How does a binder grip a site where a loop offers mostly backbone and small side chains, with exposed hydrophobic groups and both signs of charge nearby? Polar groups that lose their water need new partners, while nonpolar ones need a matching shape. This is the problem posed by the mannitol-specific IIB component of a phosphotransferase system (PTS) from Actinomycetes.

The target sequence is: MSNTINGSDVRKVVIACDAGMGSSALLKTQLAQSLKPYGVTVEHTAVNAIPIDADVVVTQAGLAGRARKSAPDTPVVTFQMFLGDPAFTKLEAAIRDGADIDG

The starting design, a 94-residue minibinder, is: SGFYAEQMRRFREILEVAAAAEPGAEAEFRRIEQEAIDLFRRENGPNPRAERLYRMVLRRSYEGLRRNPGVDLEAAQREHLRFLRDLMRMVRNQ

Backbone model:
């Protein structure tokens, strides 16, 4: 089961987290900064409260199942390392270059 | 492990200090923060990059709870534990 969106169509990225506290807030700040040139907003929210207008959900691998259940029609991009995970650079590149994002 | 239990105890203390918001909360937070960093360094040896990241997360958690007292504290602890596991994995893979 896989959802796809073209990176040029992405407007809102949502980081799904347990509570939206320190670590997710830091990730939100860093990702928002990297995506700002492309007109993409970044929010963070509890995994059970993903907004319906999220174009891409970003979450830790351990939360992916819950995120997919909560947002079944939205591509879910997972990362394993909170910092320096290739997923973050790959997501930015797909948005920048208009490549497909599968998740 | 005793490391994760000790770190989570300190995280809960930070949440309590932030929620109480009494005079001296900032100083108390900094004391607990330093204890968490000292334990982290004892476990892993000196790692300035990882220590800076850990400090940033602890501070954002403290400030975040001060701004939003309604945060689900159990969920906050689960989120922090996930971060700690990731941070430890990062340190071991360097």
């Amino acid at each position: 089961m896989s959802n796809t969106i073209n990176g040029s169509d992405v407007r809102k990225v949502v980081i799904a987290c347990d509570a939206g506290m320190g670590s997710s807030a830091l990730l939100k700040t860093q990702l928002a900064q990297s995506l700002k040139p492309y007109g993409v907003t970044v929010e963070h929210t509890a995994v059970n409260a993903i907004p319906i207008d999220a174009d891409v959900v970003v979450t830790q691998a351990g939360l992916a199942g819950r995120a997919r259940k909560s947002a079944p029609d939205t591509p879910v991009v997972t990362f394993q390392m909170f910092l320096g995970d290739p997923a973050f650079t790959k997501l930015e590149a797909a948005i920048r270059d208009g490549a497909d994002i599968d998740g | 492990s005793g490391f994760y239990a000790e770190q989570m105890r300190r995280f809960r203390e930070i949440l309590e200090v932030a929620a109480a918001a009494e005079p001296g909360a900032e100083a108390e937070f900094r004391r607990i923060e330093q204890e968490a960093i000292d334990l982290f360094r004892r476990e892993n040896g000196p790692n300035p990059r990882a220590e800076r990241l850990y400090r940033m997360v602890l501070r954002r958690s403290y400030e975040g709870l001060r701004r939003n007292p309604g945060v689900d504290l159990e969920a906050a602890q689960r989120e922090h534990l996930r971060f700690l596991r990731d941070l430890m994995r990062m340190v071991r893979n360097q």

The site comprises the target's Asp18–Met21 loop, the helix that follows from Gly22, and a second loop bearing Met81, Phe82 and Leu83. The binder meets it with helices 3 and 4. Each trial edits the best design so far, called the reference, and is compared with it. All structures and binding changes here are computed, not measured.

The first trial, Arg82→Gln in helix 4, gives a better predicted binder. Arginine forms a salt bridge with target Asp18 and lies against target Gln60 and Leu63, but it also sits near the target's positive Arg66. Glutamine rests on target Phe82 instead, and binder Leu53 and Leu87 gain hydrophobic contacts. Relief of repulsion and the new packing may outweigh the lost salt bridge. The edit is kept.

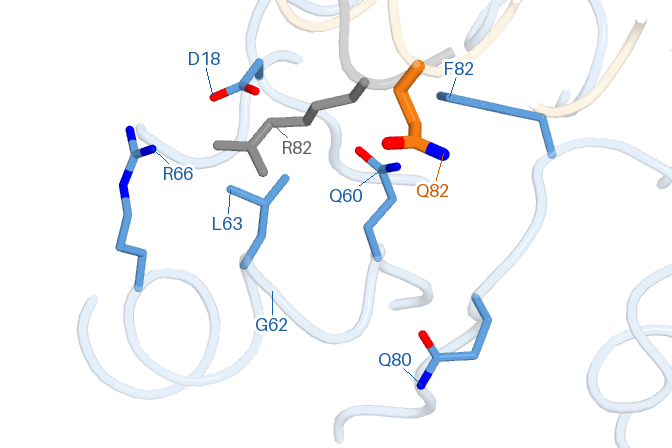
Arg82→Gln, with the old side chain gray, the new one orange, and target residues including Asp18, Arg66 and Phe82 blue. In every panel, a dashed line is a polar contact in that particular model; the text goes by what most predictions agree on, which may be fewer bonds.

Following Gln82→Met, predicted binding is enhanced. Methionine keeps the contact with target Phe82 and also reaches target Gln60, so a flexible, nonpolar chain may fill this space better. This design becomes the reference.

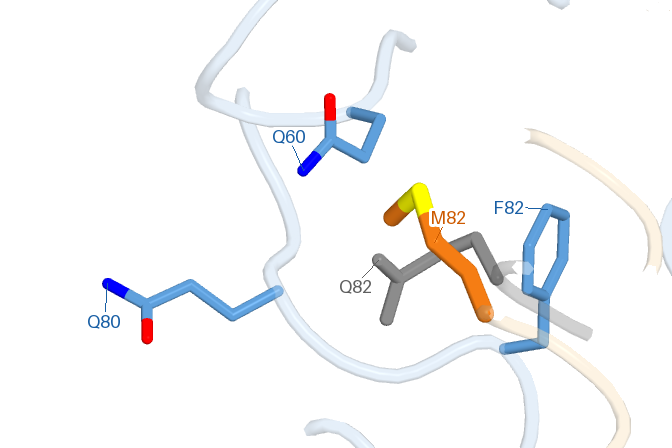
Gln82→Met beside target Gln60, Gln80 and Phe82.

Calculations indicate that Tyr4→Glu + Arg60→Phe + Met82→Gln favors complex formation. In helix 3, Arg60 by now touches only target Ala25, whereas phenylalanine covers target Gly22, Ala25 and Leu26, a nonpolar patch suited to a ring. Position 4, in helix 1, has no lasting target contact either way, and position 82 gives up target Gln60. The ring is a plausible cause, but no trial isolates it. All three edits carry forward.

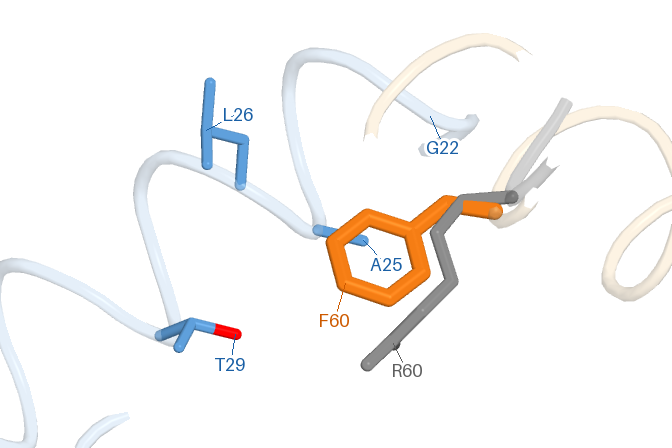
Arg60→Phe with target Gly22, Ala25, Leu26 and Thr29.

With Glu43→Arg + Leu81→Phe + Arg89→Tyr, predicted binding stays about where it is. Binder positions 43, in helix 2, and 81, in helix 4, engage the target neither before nor after. Tyr89 lies against target Met81 just as arginine does, so the interface seems to gain nothing new. The reference stands.

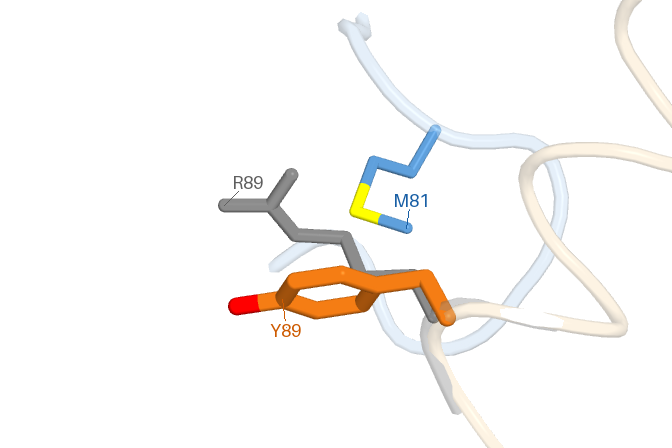
Arg89→Tyr next to target Met81.

Phe83→Tyr, in helix 4, leaves the binder's modelled hold looser. Both rings contact target Ser23, Leu26, Phe82 and Leu83, a largely hydrophobic setting where a hydroxyl may be costly to bury. Binder Leu53 and Val57 also lose target Leu26, and binder Ser61 loses its hydrogen bond to the target Gly22 backbone. The edit is dropped.

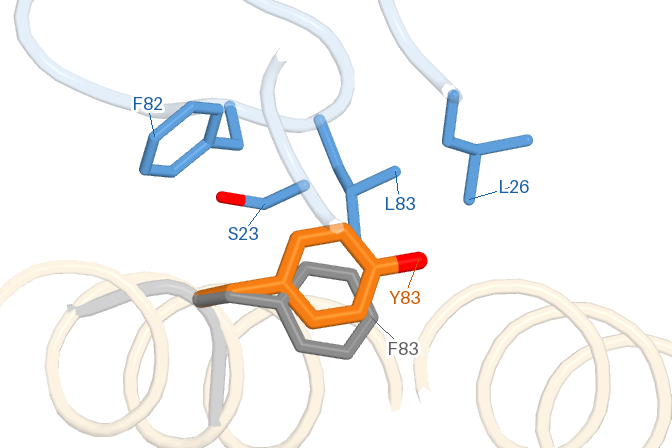
Phe83→Tyr among target Ser23, Leu26, Phe82 and Leu83.

Phe83→Met is worth a look, because it greatly impairs predicted binding. Methionine retains the ring's other partners but no longer reaches target Leu26. Taken with the tyrosine result, this suggests a need for both the shape of a ring and a nonpolar edge. Phenylalanine stays.

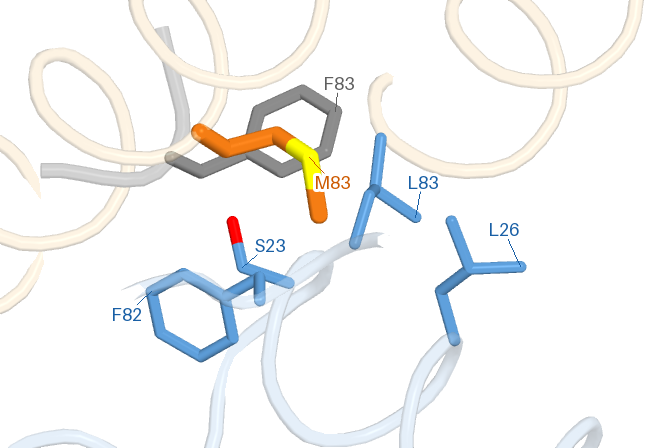
Phe83→Met among target Ser23, Leu26, Phe82 and Leu83.

Val57→Ser, in helix 3, is expected to make a far worse binder. Valine fits against target Gly22, Ser23 and Leu26, which the smaller, polar serine only grazes. Glycine has no side chain, so a partner must come close to cover it, and valine's methyl groups probably supply that cover. Valine is retained.

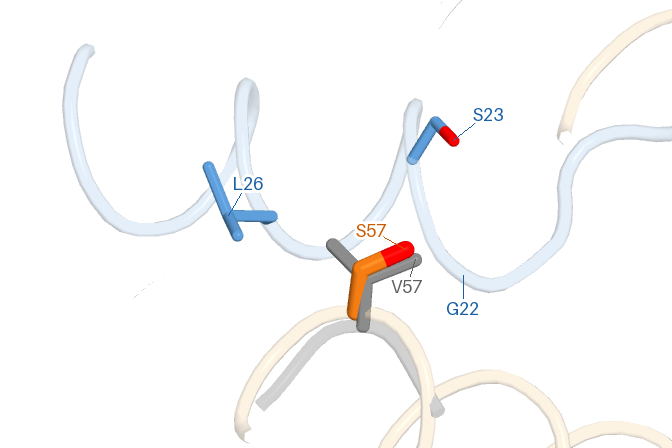
Val57→Ser facing target Gly22, Ser23 and Leu26.

Following Glu79→Ile, in helix 4, computed binding is sharply reduced. Glutamate hydrogen-bonds to the backbone of target Ala19, Gly20, Met21 and Ser24, and also to target Ser23. Backbone NH groups gathered at the start of a helix make a natural nest for an anion. Isoleucine touches target Ala19, Gly20 and Phe82 but cannot accept those bonds, probably leaving the donors covered and unsatisfied. The reference is unchanged.

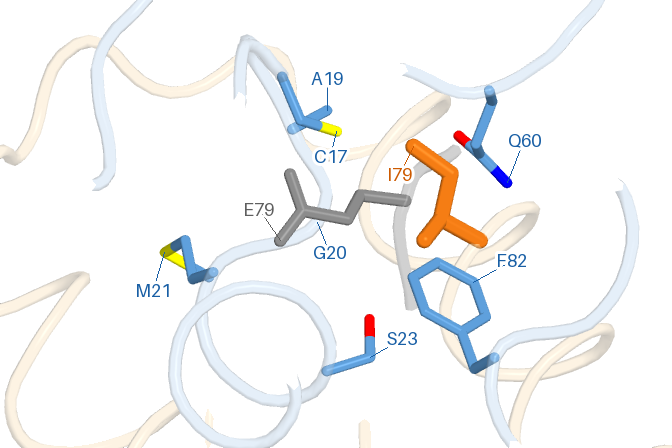
Glu79→Ile with target Ala19, Gly20, Met21, Ser23 and Phe82.

Calculations indicate that Glu79→Met strongly disfavors complex formation. Methionine, unbranched like glutamate, settles against target Cys17, Ala19 and Phe82, yet replaces none of the hydrogen bonds. Since two differently shaped hydrophobic residues both fare badly, the missing carboxylate is the likely cause. Glutamate remains.

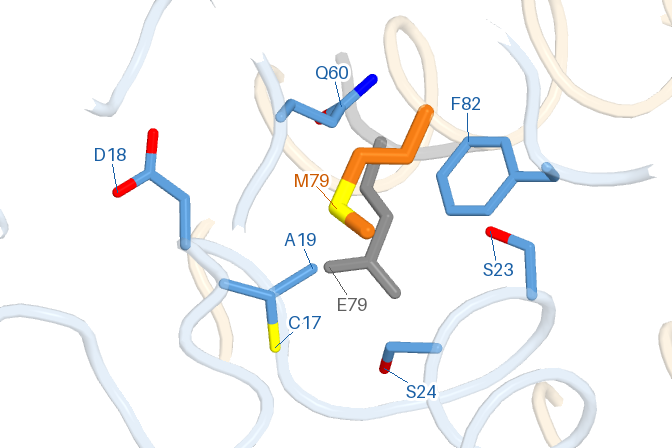
Glu79→Met with target Cys17, Ala19, Ser24 and Phe82.

With Leu65→Arg + Ala75→Ile + Gln82→Lys, predicted binding goes down. Position 65, in helix 3, loses a faint contact with target Met21. In helix 4, Ile75 keeps alanine's partners, target Asp18 and Ala19, while Lys82 adds contact with target Gln60 and a hydrogen bond to the target Gln80 backbone. However, binder Glu79 loses its bonds to target Ala19 and Gly20, which may outweigh those gains. No single edit can be blamed, and none is kept.

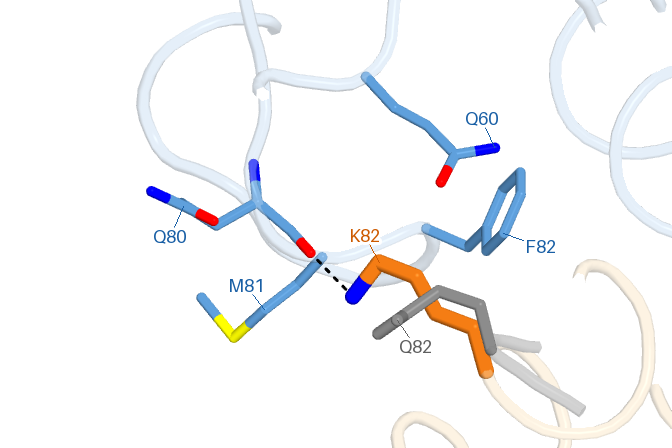
Gln82→Lys near target Gln60, Gln80, Met81 and Phe82.

Arg78→Lys, in helix 4, loosens the predicted hold on the target. Arginine leans on target Asp18 and forms a salt bridge with it, despite the nearby target Arg66. Lysine makes no persistent contact, and binder Glu79 again loses bonds to the loop. Charge alone seems insufficient without arginine's reach and broad guanidinium group. Arginine stays.

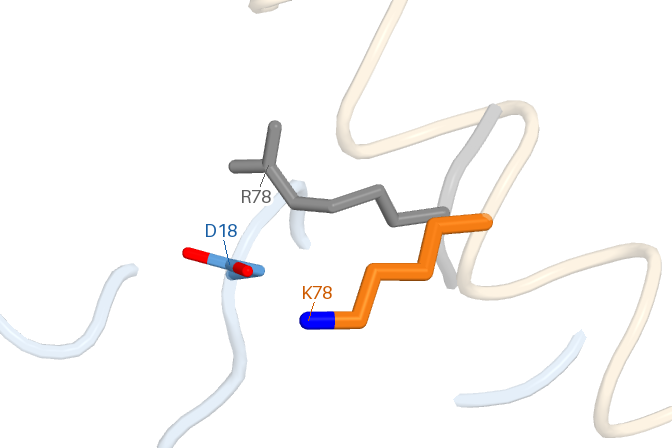
Arg78→Lys and target Asp18.

Ala76→Tyr, in helix 4, deserves attention because it severely weakens modelled binding. Alanine touches target Met21, and tyrosine adds target Ala19 and Gly20. Yet binder Ser61 loses its backbone hydrogen bond, binder Val71 leaves target Met21, and binder Arg78 no longer rests against target Asp18. The bulky ring may win its contacts by displacing its neighbors. It is not adopted.

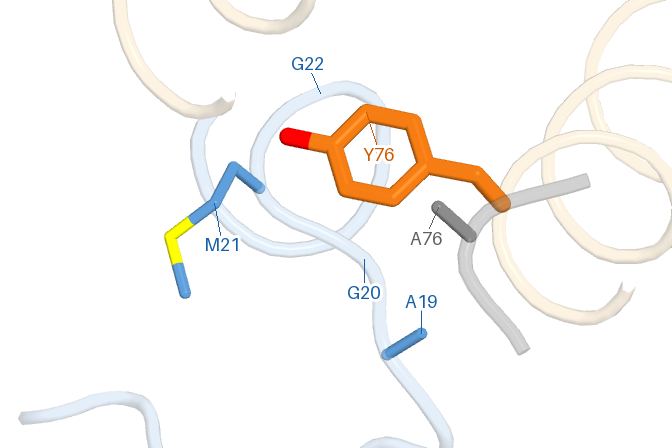
Ala76→Tyr beside target Ala19, Gly20, Met21 and Gly22.

Ser61→Asp, in helix 3, is predicted to be a roughly neutral change. Aspartate preserves the hydrogen bond to the target Gly22 backbone and picks up target Met21, while binder Ala76 loses that same residue. The exchange appears about even, and the reference keeps serine.

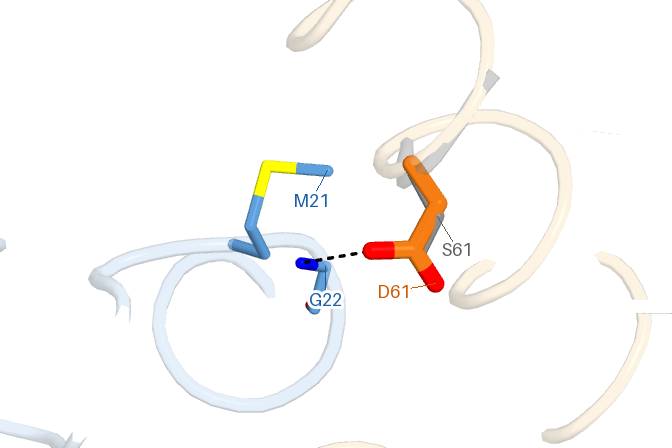
Ser61→Asp beside target Met21 and Gly22.

Following Val57→Leu, predicted binding is much reduced. Leucine still meets target Gly22 and Ser23, but both it and binder Leu53 lose target Leu26, and binder Ser61 loses its hydrogen bond. The longer side chain may push helix 3 out of position. With serine also faring poorly, the space appears closely matched to valine, which remains.

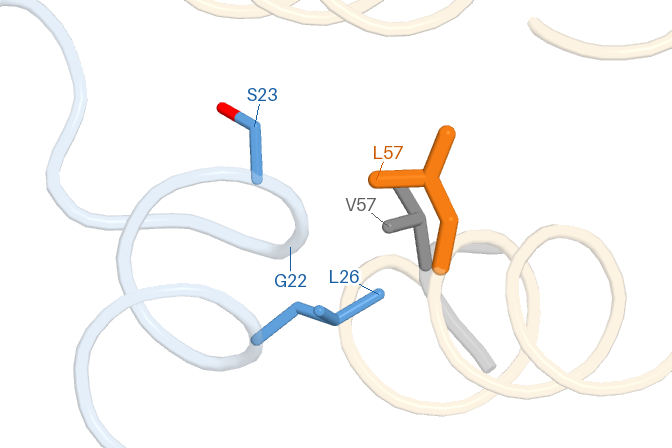
Val57→Leu facing target Gly22, Ser23 and Leu26.

Calculations indicate that Ala76→Ser disfavors complex formation. Serine touches target Met21 as alanine does, so its own contacts do not explain the result. Nearby, binder Glu79 loses bonds to the backbone of target Gly20 and Met21, hinting that even an added hydroxyl disturbs the fit around the loop. Alanine is retained.

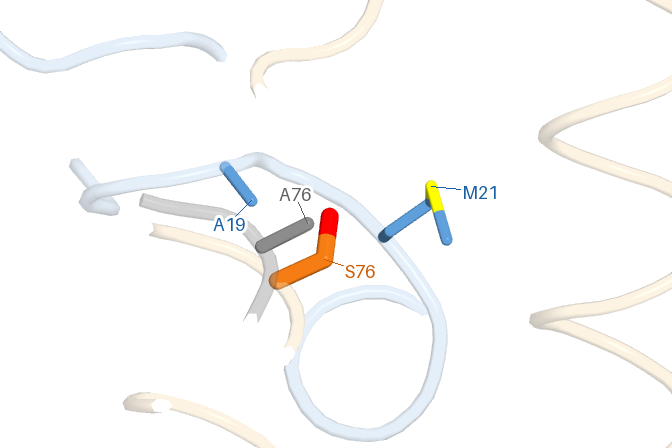
Ala76→Ser with target Ala19 and Met21.

With Ala75→Tyr, computed binding falls. Tyrosine keeps target Asp18 and Ala19 and adds a hydrogen bond to target Gln60. Meanwhile binder Ser61 loses its bond to target Gly22, and binder Ala76 and Arg78 lose packing against the loop. Bulk here seems to cost more elsewhere than it gains locally, and the edit is set aside.

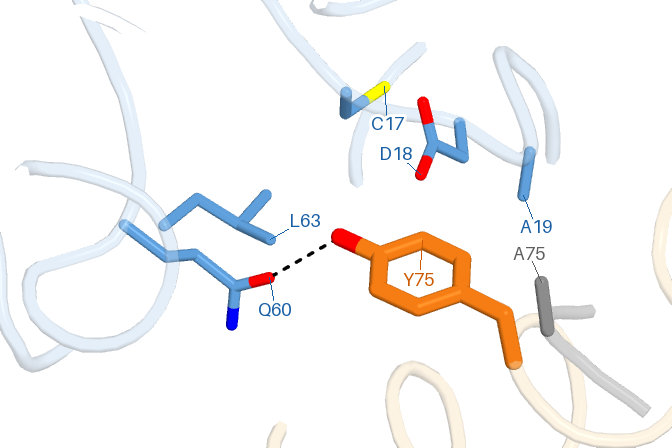
Ala75→Tyr with target Asp18, Ala19, Gln60 and Leu63.

The best design overall comes from the third trial and differs from the start by Tyr4→Glu + Arg60→Phe + Arg82→Gln. It is predicted to bind far better than the starting design, and its interface is modelled with confidence.

Its sequence is: SGFEAEQMRRFREILEVAAAAEPGAEAEFRRIEQEAIDLFRRENGPNPRAERLYRMVLRFSYEGLRRNPGVDLEAAQREHLQFLRDLMRMVRNQ

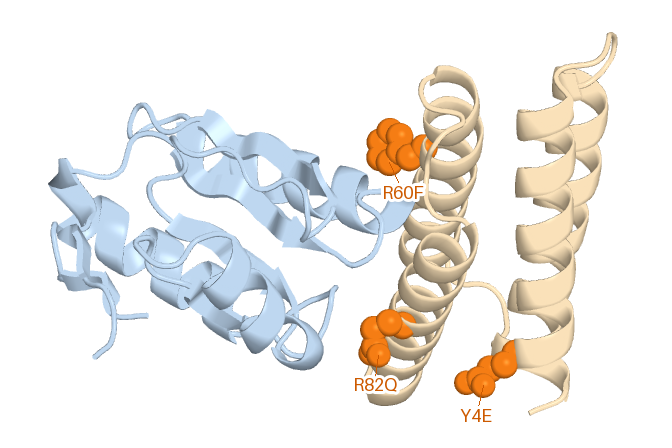
The final complex, with the target pale blue, the binder pale orange and side chains that differ from the start as orange spheres.

For this target, the predictions favor a carboxylate anchor surrounded by closely fitted hydrophobic groups. Binder Glu79 supplies the anchor in the target's backbone nest, binder Phe83 sets a plain aromatic ring between the target's helix and second loop, and binder Val57 gives compact cover to target Gly22, Ser23 and Leu26. Around this core, they favor arginine at binder position 78 to pair with target Asp18, alanines at 75 and 76, and a small hydrogen-bonding residue, serine or aspartate, at 61. At binder position 82, neutral glutamine does better than arginine, and methionine better still when compared alone. Phenylalanine at 60 looks suitable, though it is tested only in combination.

The predictions argue against a hydrophobic replacement for the anchor, a hydroxyl or flexible chain at binder position 83, a smaller or larger residue at 57, and bulk beside the target's Asp18–Met21 loop. A new contact is expected to be worth little if making it unseats those already in place.